# A nanobody against an AraC-type transcriptional regulator

The nanobody covers a patch of helices and adjoining loops on a bacterial AraC-type helix-turn-helix transcriptional regulator. A valine and several aromatic side chains offer surface for packing, with an arginine and scattered glutamates adding charge.

Target: MLRGNNGRRLYEIAAGDSQTQRVTRAVNWLNVHYAEPLRIDELARVANLGNSTLHHRFKALTAMSPLQYQKQLRLQEARRLMINEGLDVSSACYRVGYESPSQFSREYSRQFGCPPSADVNRVRQII

Starting nanobody: EVQLVESGGGVVQPGGSLRLSCAASGSTFNILSMAWYRQAPGKQRELVALIRRSGRTFSADSVKGRFTISRVNAKDTVYLQMNSLRPEDTALYYCYMSKARGNNRVDYWGQGTLVTVSS

In silico complex, binder last:
Amino acid sequence: MLRGNNGRRLYEIAAGDSQTQRVTRAVNWLNVHYAEPLRIDELARVANLGNSTLHHRFKALTAMSPLQYQKQLRLQEARRLMINEGLDVSSACYRVGYESPSQFSREYSRQFGCPPSADVNRVRQII
Amino acid sequence: EVQLVESGGGVVQPGGSLRLSCAASGSTFNILSMAWYRQAPGKQRELVALIRRSGRTFSADSVKGRFTISRVNAKDTVYLQMNSLRPEDTALYYCYMSKARGNNRVDYWGQGTLVTVSS
Repeated sequence: MLRGNNGRRLYEIAAGDSQTQRVTRAVNWLNVHYAEPLRIDELARVANLGNSTLHHRFKALTAMSPLQYQKQLRLQEARRLMINEGLDVSSACYRVGYESPSQFSREYSRQFGCPPSADVNRVRQII
Repeated sequence: EVQLVESGGGVVQPGGSLRLSCAASGSTFNILSMAWYRQAPGKQRELVALIRRSGRTFSADSVKGRFTISRVNAKDTVYLQMNSLRPEDTALYYCYMSKARGNNRVDYWGQGTLVTVSS
């Protein structure tokens, strides 16, 4: 693979994948562990990166900080649970790792443009 | 593979108590959370109580102060202690486990155990 006129360039491309693979491990970790409190040092250990490098590389890959990414996962999963699986708002809130229904409702509204209960009612369209 | 087997359901008078058990067969590494759900006839399945890997617990408002979830990690068993039972607690109770497997979450459900609260 690394033979040819661009052997150094091919090697550099292959070597670059190791940092991308490290950040991808952090993303995959969050995709599974989003309901637990985020601990940056634990996430950095999973990726085998320093905390500062993790933050910069994670944002470069995902356009979000790890905390922003976790919040989006929690809210998207809560919406799926309520709409597709019929969980009530409170159950979805706690299932995805929130401990404050009021905080959940505020952050949900910011993400989706309406409160959780209104969003569920709108999708159902049953009066 | 994980299999969940509930036990402890039955018929009890209002005001009585029951203790549900859920035994997990298989690997218990990488458990993310365990929970109890219930479904009464004609109603949607609802979360009753949840315990996270951290040990943090939640109980639904309808059972708060009456039901307690606990977990014994050495036995891979989760319990639901149900006190001050009411007729509206009558339902099929399901054990639930969420587990990490590689880069994925995997959910397991038990078959359910029936709890009937009546005279």

All structures and outcomes are computed rather than measured, and reflect how a structure prediction model rates each variant's interface. Numbering is sequential along each chain and follows no antibody scheme. Each design is made from, and compared with, the best so far, called the parent.

## CDR contacts around target Val32, Tyr94 and Arg95

Design 1 is N103K+D107K, both in CDR3. Asn103 rests against target Asn28, and Asp107 forms a salt bridge with target Arg95. Predicted affinity is far lower, and the nanobody cannot be placed reliably. A lysine facing the arginine could turn attraction into repulsion, though its effect is not separated from that of N103K.

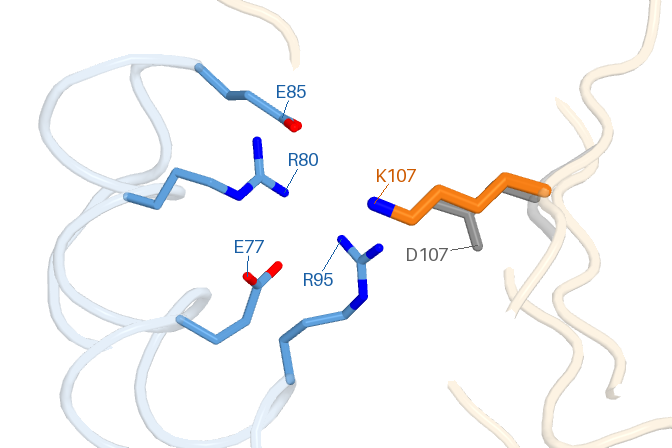
D107K is shown with the old side chain gray, the new one orange, and target Glu77, Arg80, Glu85 and Arg95 blue. Throughout, dashed lines are the polar contacts of just the one model drawn; the text follows the consensus of the predictions, so the two can differ.

Design 2, L32H+S54R, changes a CDR1 leucine lying against target Val32 and His33 and a CDR2 serine that grazes target Glu36. The pair is expected to reduce affinity sharply. No dependable binding arrangement emerges. Histidine may be too polar for the valine patch, or arginine too bulky for the serine's place.

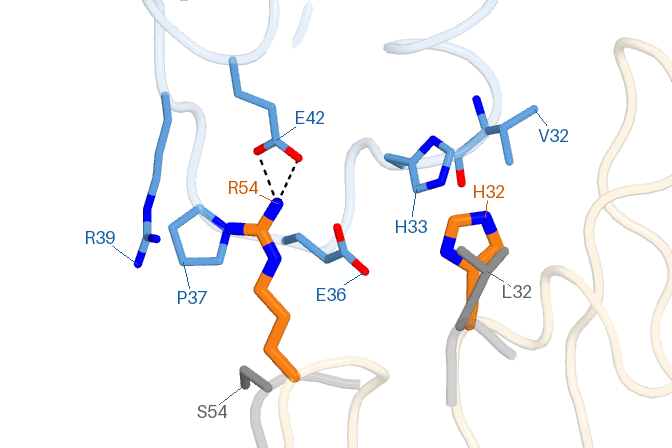
L32H+S54R is shown near target Val32, His33 and Glu36.

Design 3 is T57I+D107S. Thr57 in CDR2 has no lasting target contact, while Asp107 pairs with target Arg95. Predicted affinity is essentially unchanged, so the starting nanobody remains the parent. Ser107 only brushes the arginine. Binder Gln44 gains a hydrogen bond to the backbone of target Gly86, while binder Leu50 and Arg53 lose contacts with target Arg95 and Glu36, respectively. The salt bridge appears dispensable, or its loss is offset.

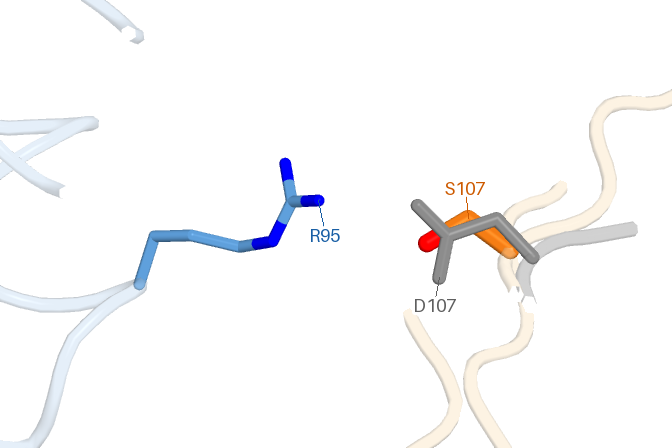
D107S is shown beside target Arg95.

Design 4 carries F58W+A100N+G102V. Phe58 in CDR2 lies against target Tyr94, and Ala100 and Gly102 in CDR3 skim target Val32. Predicted affinity falls steeply, and the complex is too uncertain to read. Tryptophan may overfill the phenylalanine's space, or losing glycine may restrict the shape of CDR3.

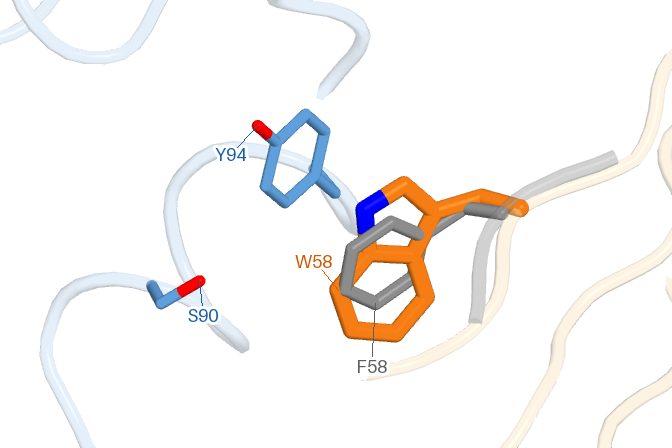
F58W is shown with target Ser90 and Tyr94.

Design 5, L32F+L50Y+R105Y, puts an aromatic residue in each CDR. Leu32 touches target Val32 and His33, and Leu50 touches target Arg95. Arg105 lies along target Val32 and Tyr34, hydrogen bonding to the valine's backbone. The combination is expected to reduce affinity greatly, and it gives no trustworthy placement. Rigid rings may fit poorly where slimmer, more flexible side chains sit.

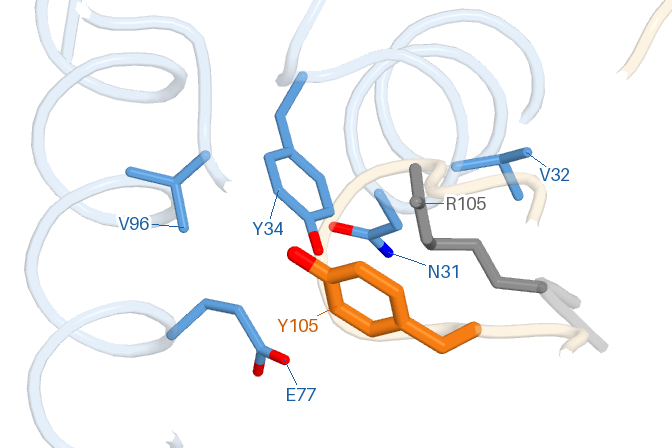
R105Y, laid onto the parent's pose, is shown with target Asn31, Val32, Tyr34 and Glu77.

## CDR2 near target Glu36, and the surroundings of target Arg95

Design 6 is R52H+R101E. Arg52 in CDR2 contacts target Glu36 and Gly97, bonds to the backbone of target Tyr94 and forms a salt bridge with target Glu99. Arg101 in CDR3 has no regular partner. Predicted affinity is higher, and this design becomes the parent.

His52 keeps only the hydrogen bond to the Tyr94 backbone. Nearby, binder Ser54 gains a backbone hydrogen bond to target Glu36, and binder Arg56 reaches both that glutamate and the backbone of target Ala35. The smaller histidine may let its neighbours settle closer, although the charge reversal at 101 could also contribute.

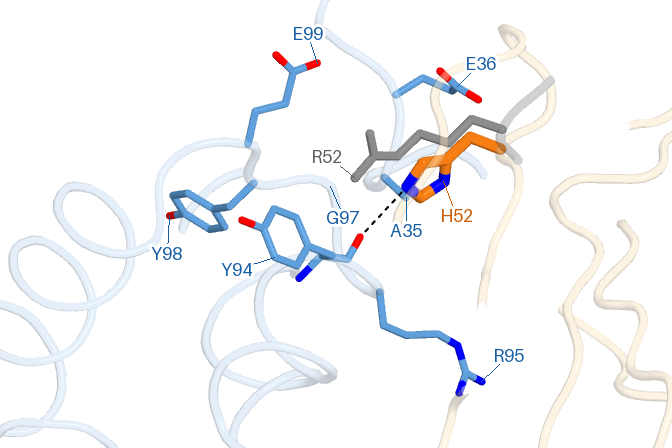
R52H is shown among target Glu36, Tyr94, Gly97 and Glu99.

Design 7 makes R53Y+Y96T. The backbone of Arg53 bonds to target Glu36, while Tyr96 in CDR3 both presses against target Arg95 and hydrogen bonds to it. Predicted affinity is much lower, with no reliable geometry to inspect. Threonine is probably too short to replace the tyrosine, and R53Y also removes a positive charge near an acidic residue.

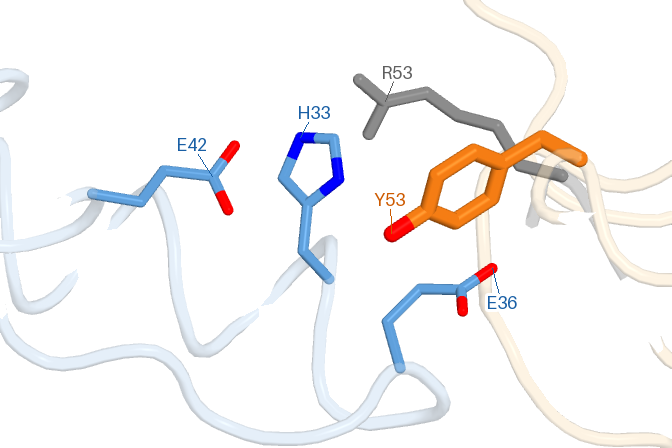
R53Y, overlaid on the parent's pose, is shown with target His33, Glu36 and Glu42.

## CDR1 and CDR3 between target Asn28 and Arg95

Design 8 is S33L+S98F+N103Y. Neither Ser33 in CDR1 nor Ser98 in CDR3 consistently meets the target, and Asn103 touches target Asn28. Predicted affinity is lower. Leu33 reaches target Arg95, Tyr103 stays on target Asn28, and Phe98 just grazes target Val32 and Tyr34. The nanobody shifts, and binder Arg53 and Ser54 exchange their hydrogen bonds to target Glu36 for an Arg53 salt bridge. The added bulk may be hard to accommodate together.

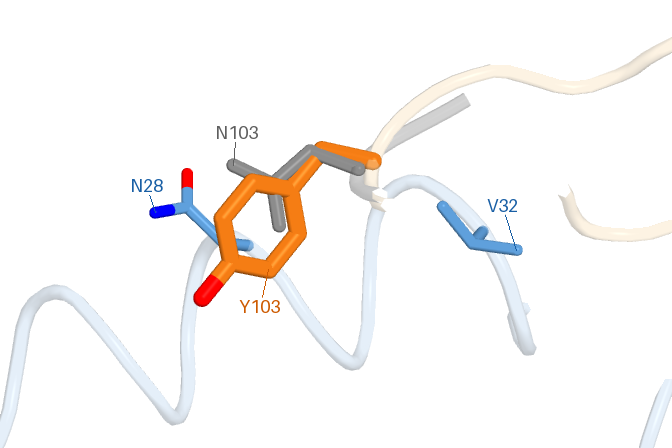
N103Y is shown beside target Asn28 and Val32.

Design 9 applies only S33L+S98F to the same two non-contacting serines. This is expected to reduce affinity strongly. Leu33 again meets target Arg95, Phe98 hardly reaches target Val32, and the contacts at target Glu36 rearrange as before. Design 8 differs only by N103Y and loses less, suggesting that tyrosine helps in this background.

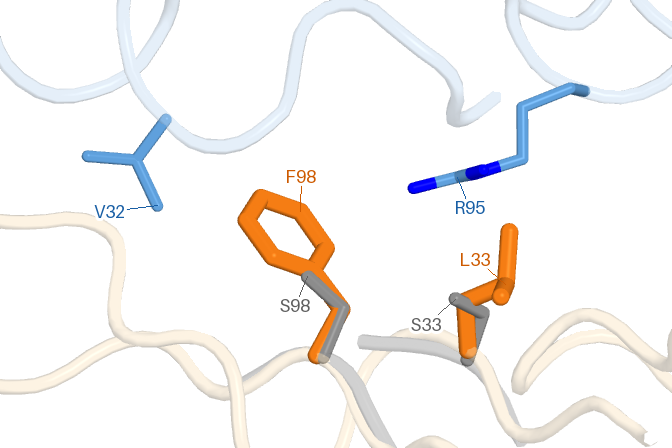
S33L+S98F is shown with target Val32 and Arg95.

Design 10 combines N30D+S33L+N103Y. Asn30 and Ser33 in CDR1 lack stable contacts, and Asn103 sits on target Asn28. The mutations are expected to enhance affinity, and all are carried forward. Leu33 lies against target Arg95 and Tyr103 against target Asn28, while Asp30 finds no partner. Binder Arg56 loses its salt bridge to target Glu36, but the hydrogen bonds to that glutamate survive. Broader packing plausibly explains the gain. Phe98 now looks the likelier burden in designs 8 and 9, though N30D clouds the comparison.

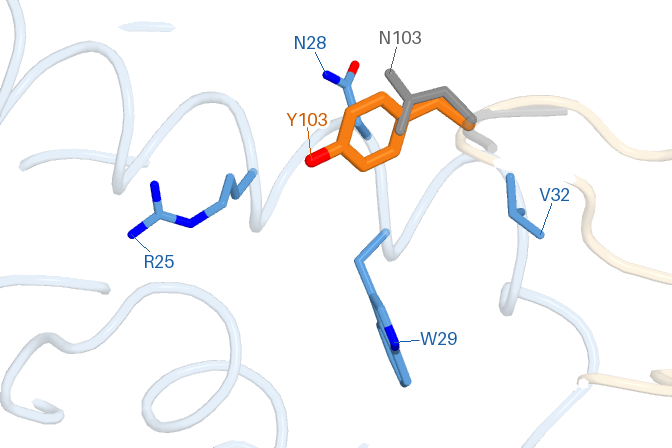
N103Y is shown with target Arg25, Asn28, Trp29 and Val32.

## The target loops at Glu36 and Glu99, and their neighbours

Design 11 is L32N+R53E+Y96L. Leu32 covers target Val32 and His33, Arg53 bonds to target His33 and Glu36, and Tyr96 holds target Arg95. Predicted affinity drops far below the parent's. Asn32 retains little packing, Glu53 brings negative charge next to target Glu36, and Leu96 touches the arginine without a hydrogen bond. Each could be costly, and gains elsewhere, including a restored salt bridge from binder Arg56 to target Glu36, do not compensate.

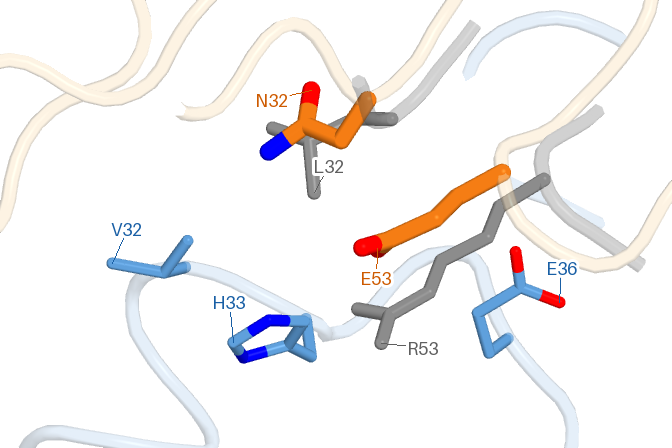
L32N+R53E is shown near target Val32, His33 and Glu36.

Design 12, L50Q+H52V+R56V, lies wholly in CDR2. Leu50 and His52 flank target Arg95, with His52 bonded to the backbone of target Tyr94. Arg56 bonds to the backbone of target Ala35 and pairs with target Glu99. Predicted affinity is far lower, and the nanobody's position becomes uncertain. The likely reasons are that valine side chains cannot make those polar interactions and that glutamine offers less hydrophobic surface.

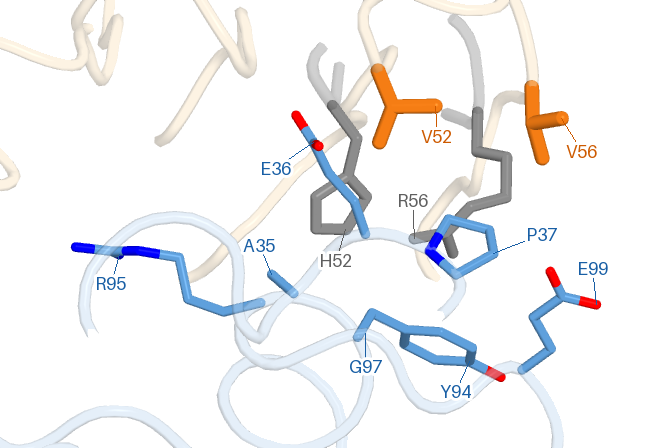
H52V+R56V is shown with target Ala35, Tyr94, Arg95 and Glu99.

## CDR3 and CDR2 around target Tyr34 and Arg95

Design 13 carries L50M+Y96I+R105Y. Leu50 and Tyr96 contact target Arg95, while Arg105 packs and hydrogen bonds at target Val32 and Tyr34. A large reduction in affinity is expected. Met50 still reaches the arginine and adds target Tyr94, but Ile96 loses contact and Tyr105 only skims the surface. CDR2 also loses hydrogen bonds to target Glu36. The changes at 96 and 105 seem the likeliest causes.

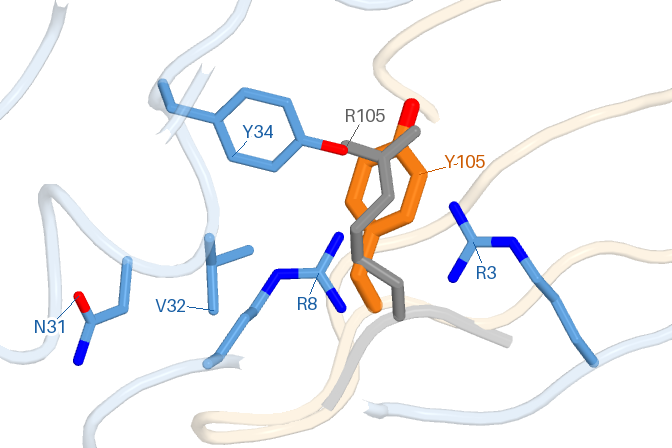
R105Y is shown with target Arg8, Asn31, Val32 and Tyr34.

Design 14, H52R+S98E+Y103N, restores two starting residues and adds an acid. His52 contacts target Tyr94 and Arg95, Ser98 has no partner, and Tyr103 rests on target Asn28. Predicted affinity is lower. Arg52 forms a salt bridge with target Glu36, and Glu98 forms one with target Arg95 but also sits near target Glu77. Asn103 stays on target Asn28, while binder Leu33 loses its packing. Repulsion and reduced packing may outweigh the new charge pairs.

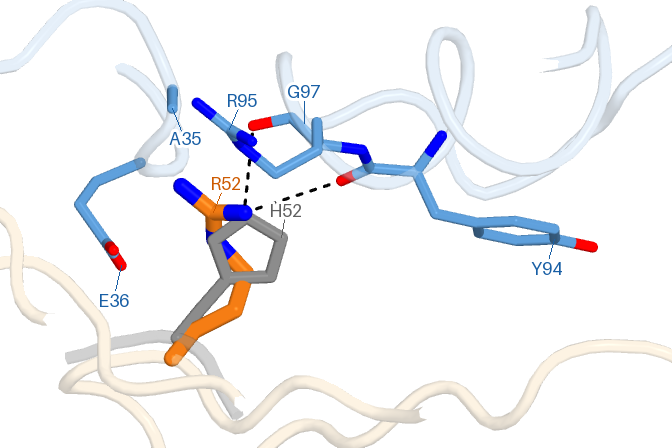
H52R is shown among target Glu36, Tyr94 and Arg95.

Design 15 is S98F+D107Y. In this parent, neither Ser98 nor Asp107 keeps a steady hold on the target. The pair is expected to enhance affinity and gives the new parent. Phe98 now settles against target Tyr34, Tyr107 lightly touches target Glu77 and Arg95, and binder Tyr103 extends to target Trp29.

The hydrogen bonds to target Glu36 give way to a salt bridge from binder Arg53, as in designs 8 and 9, so that exchange alone cannot explain their losses. Phe98 seems to depend on its surroundings, perhaps fitting better once Asp107 is replaced.

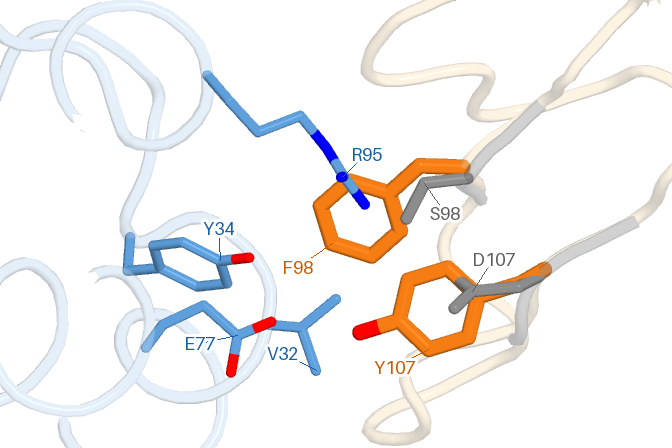
S98F+D107Y is shown with target Val32, Tyr34, Glu77 and Arg95.

Design 16 makes Y103W+R105N+Y107F. Tyr103 covers target Asn28 and Trp29, and Tyr107 brushes target Glu77 and Arg95. Arg105 lies across target Val32 and Tyr34, bonds to the backbone of target Asn31 and pairs with target Glu77. Predicted affinity is much lower, and no convincing complex forms. Asparagine lacks arginine's reach and charge, which makes R105N the leading suspect, though it is not tested alone.

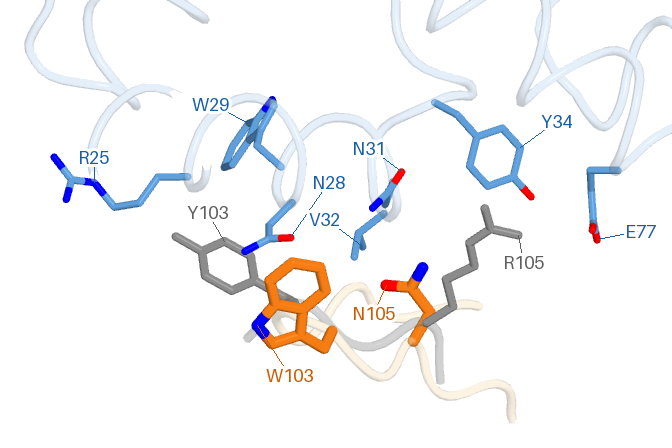
Y103W+R105N, laid onto the parent's pose, is shown with target Asn28, Trp29, Val32, Tyr34 and Glu77.

## The whole interface

The best overall is design 15, which carries N30D+S33L+R52H+S98F+R101E+N103Y+D107Y. Its predicted affinity is far higher than that of the starting nanobody, and its interface is modelled with confidence.

Final nanobody: EVQLVESGGGVVQPGGSLRLSCAASGSTFDILLMAWYRQAPGKQRELVALIHRSGRTFSADSVKGRFTISRVNAKDTVYLQMNSLRPEDTALYYCYMFKAEGYNRVYYWGQGTLVTVSS

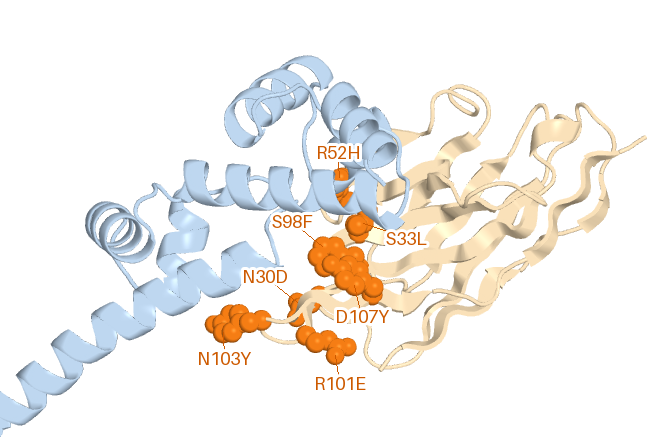
The final complex is shown with the target pale blue, the binder pale orange and the mutated side chains as orange spheres.

The predictions favor surrounding target Arg95 with leucines at binder positions 33 and 50 and hydrogen-bonding tyrosines at 37 and 96, with no need for an acid at 107. Next to this, binder Leu47 and Phe58 cover the helix around target Ser91, and a compact His52 bonds to the backbone of target Tyr94.

Along the stretch from target Asn28 to Tyr34, they favor leucine at binder position 32 and tyrosine at 103. Phenylalanine at 98 accompanies a gain only in the background containing Asp30 and Tyr107. Arginines at binder positions 53, 56 and 105 complement target Glu36, Glu99 and Glu77, respectively.

The predictions disfavor placing like charges together, and every design that replaces binder Leu32, Leu50, Tyr96 or Arg105 has far lower predicted affinity. Those replacements always come with other mutations, so they argue for keeping these residues without establishing the cost of losing any one.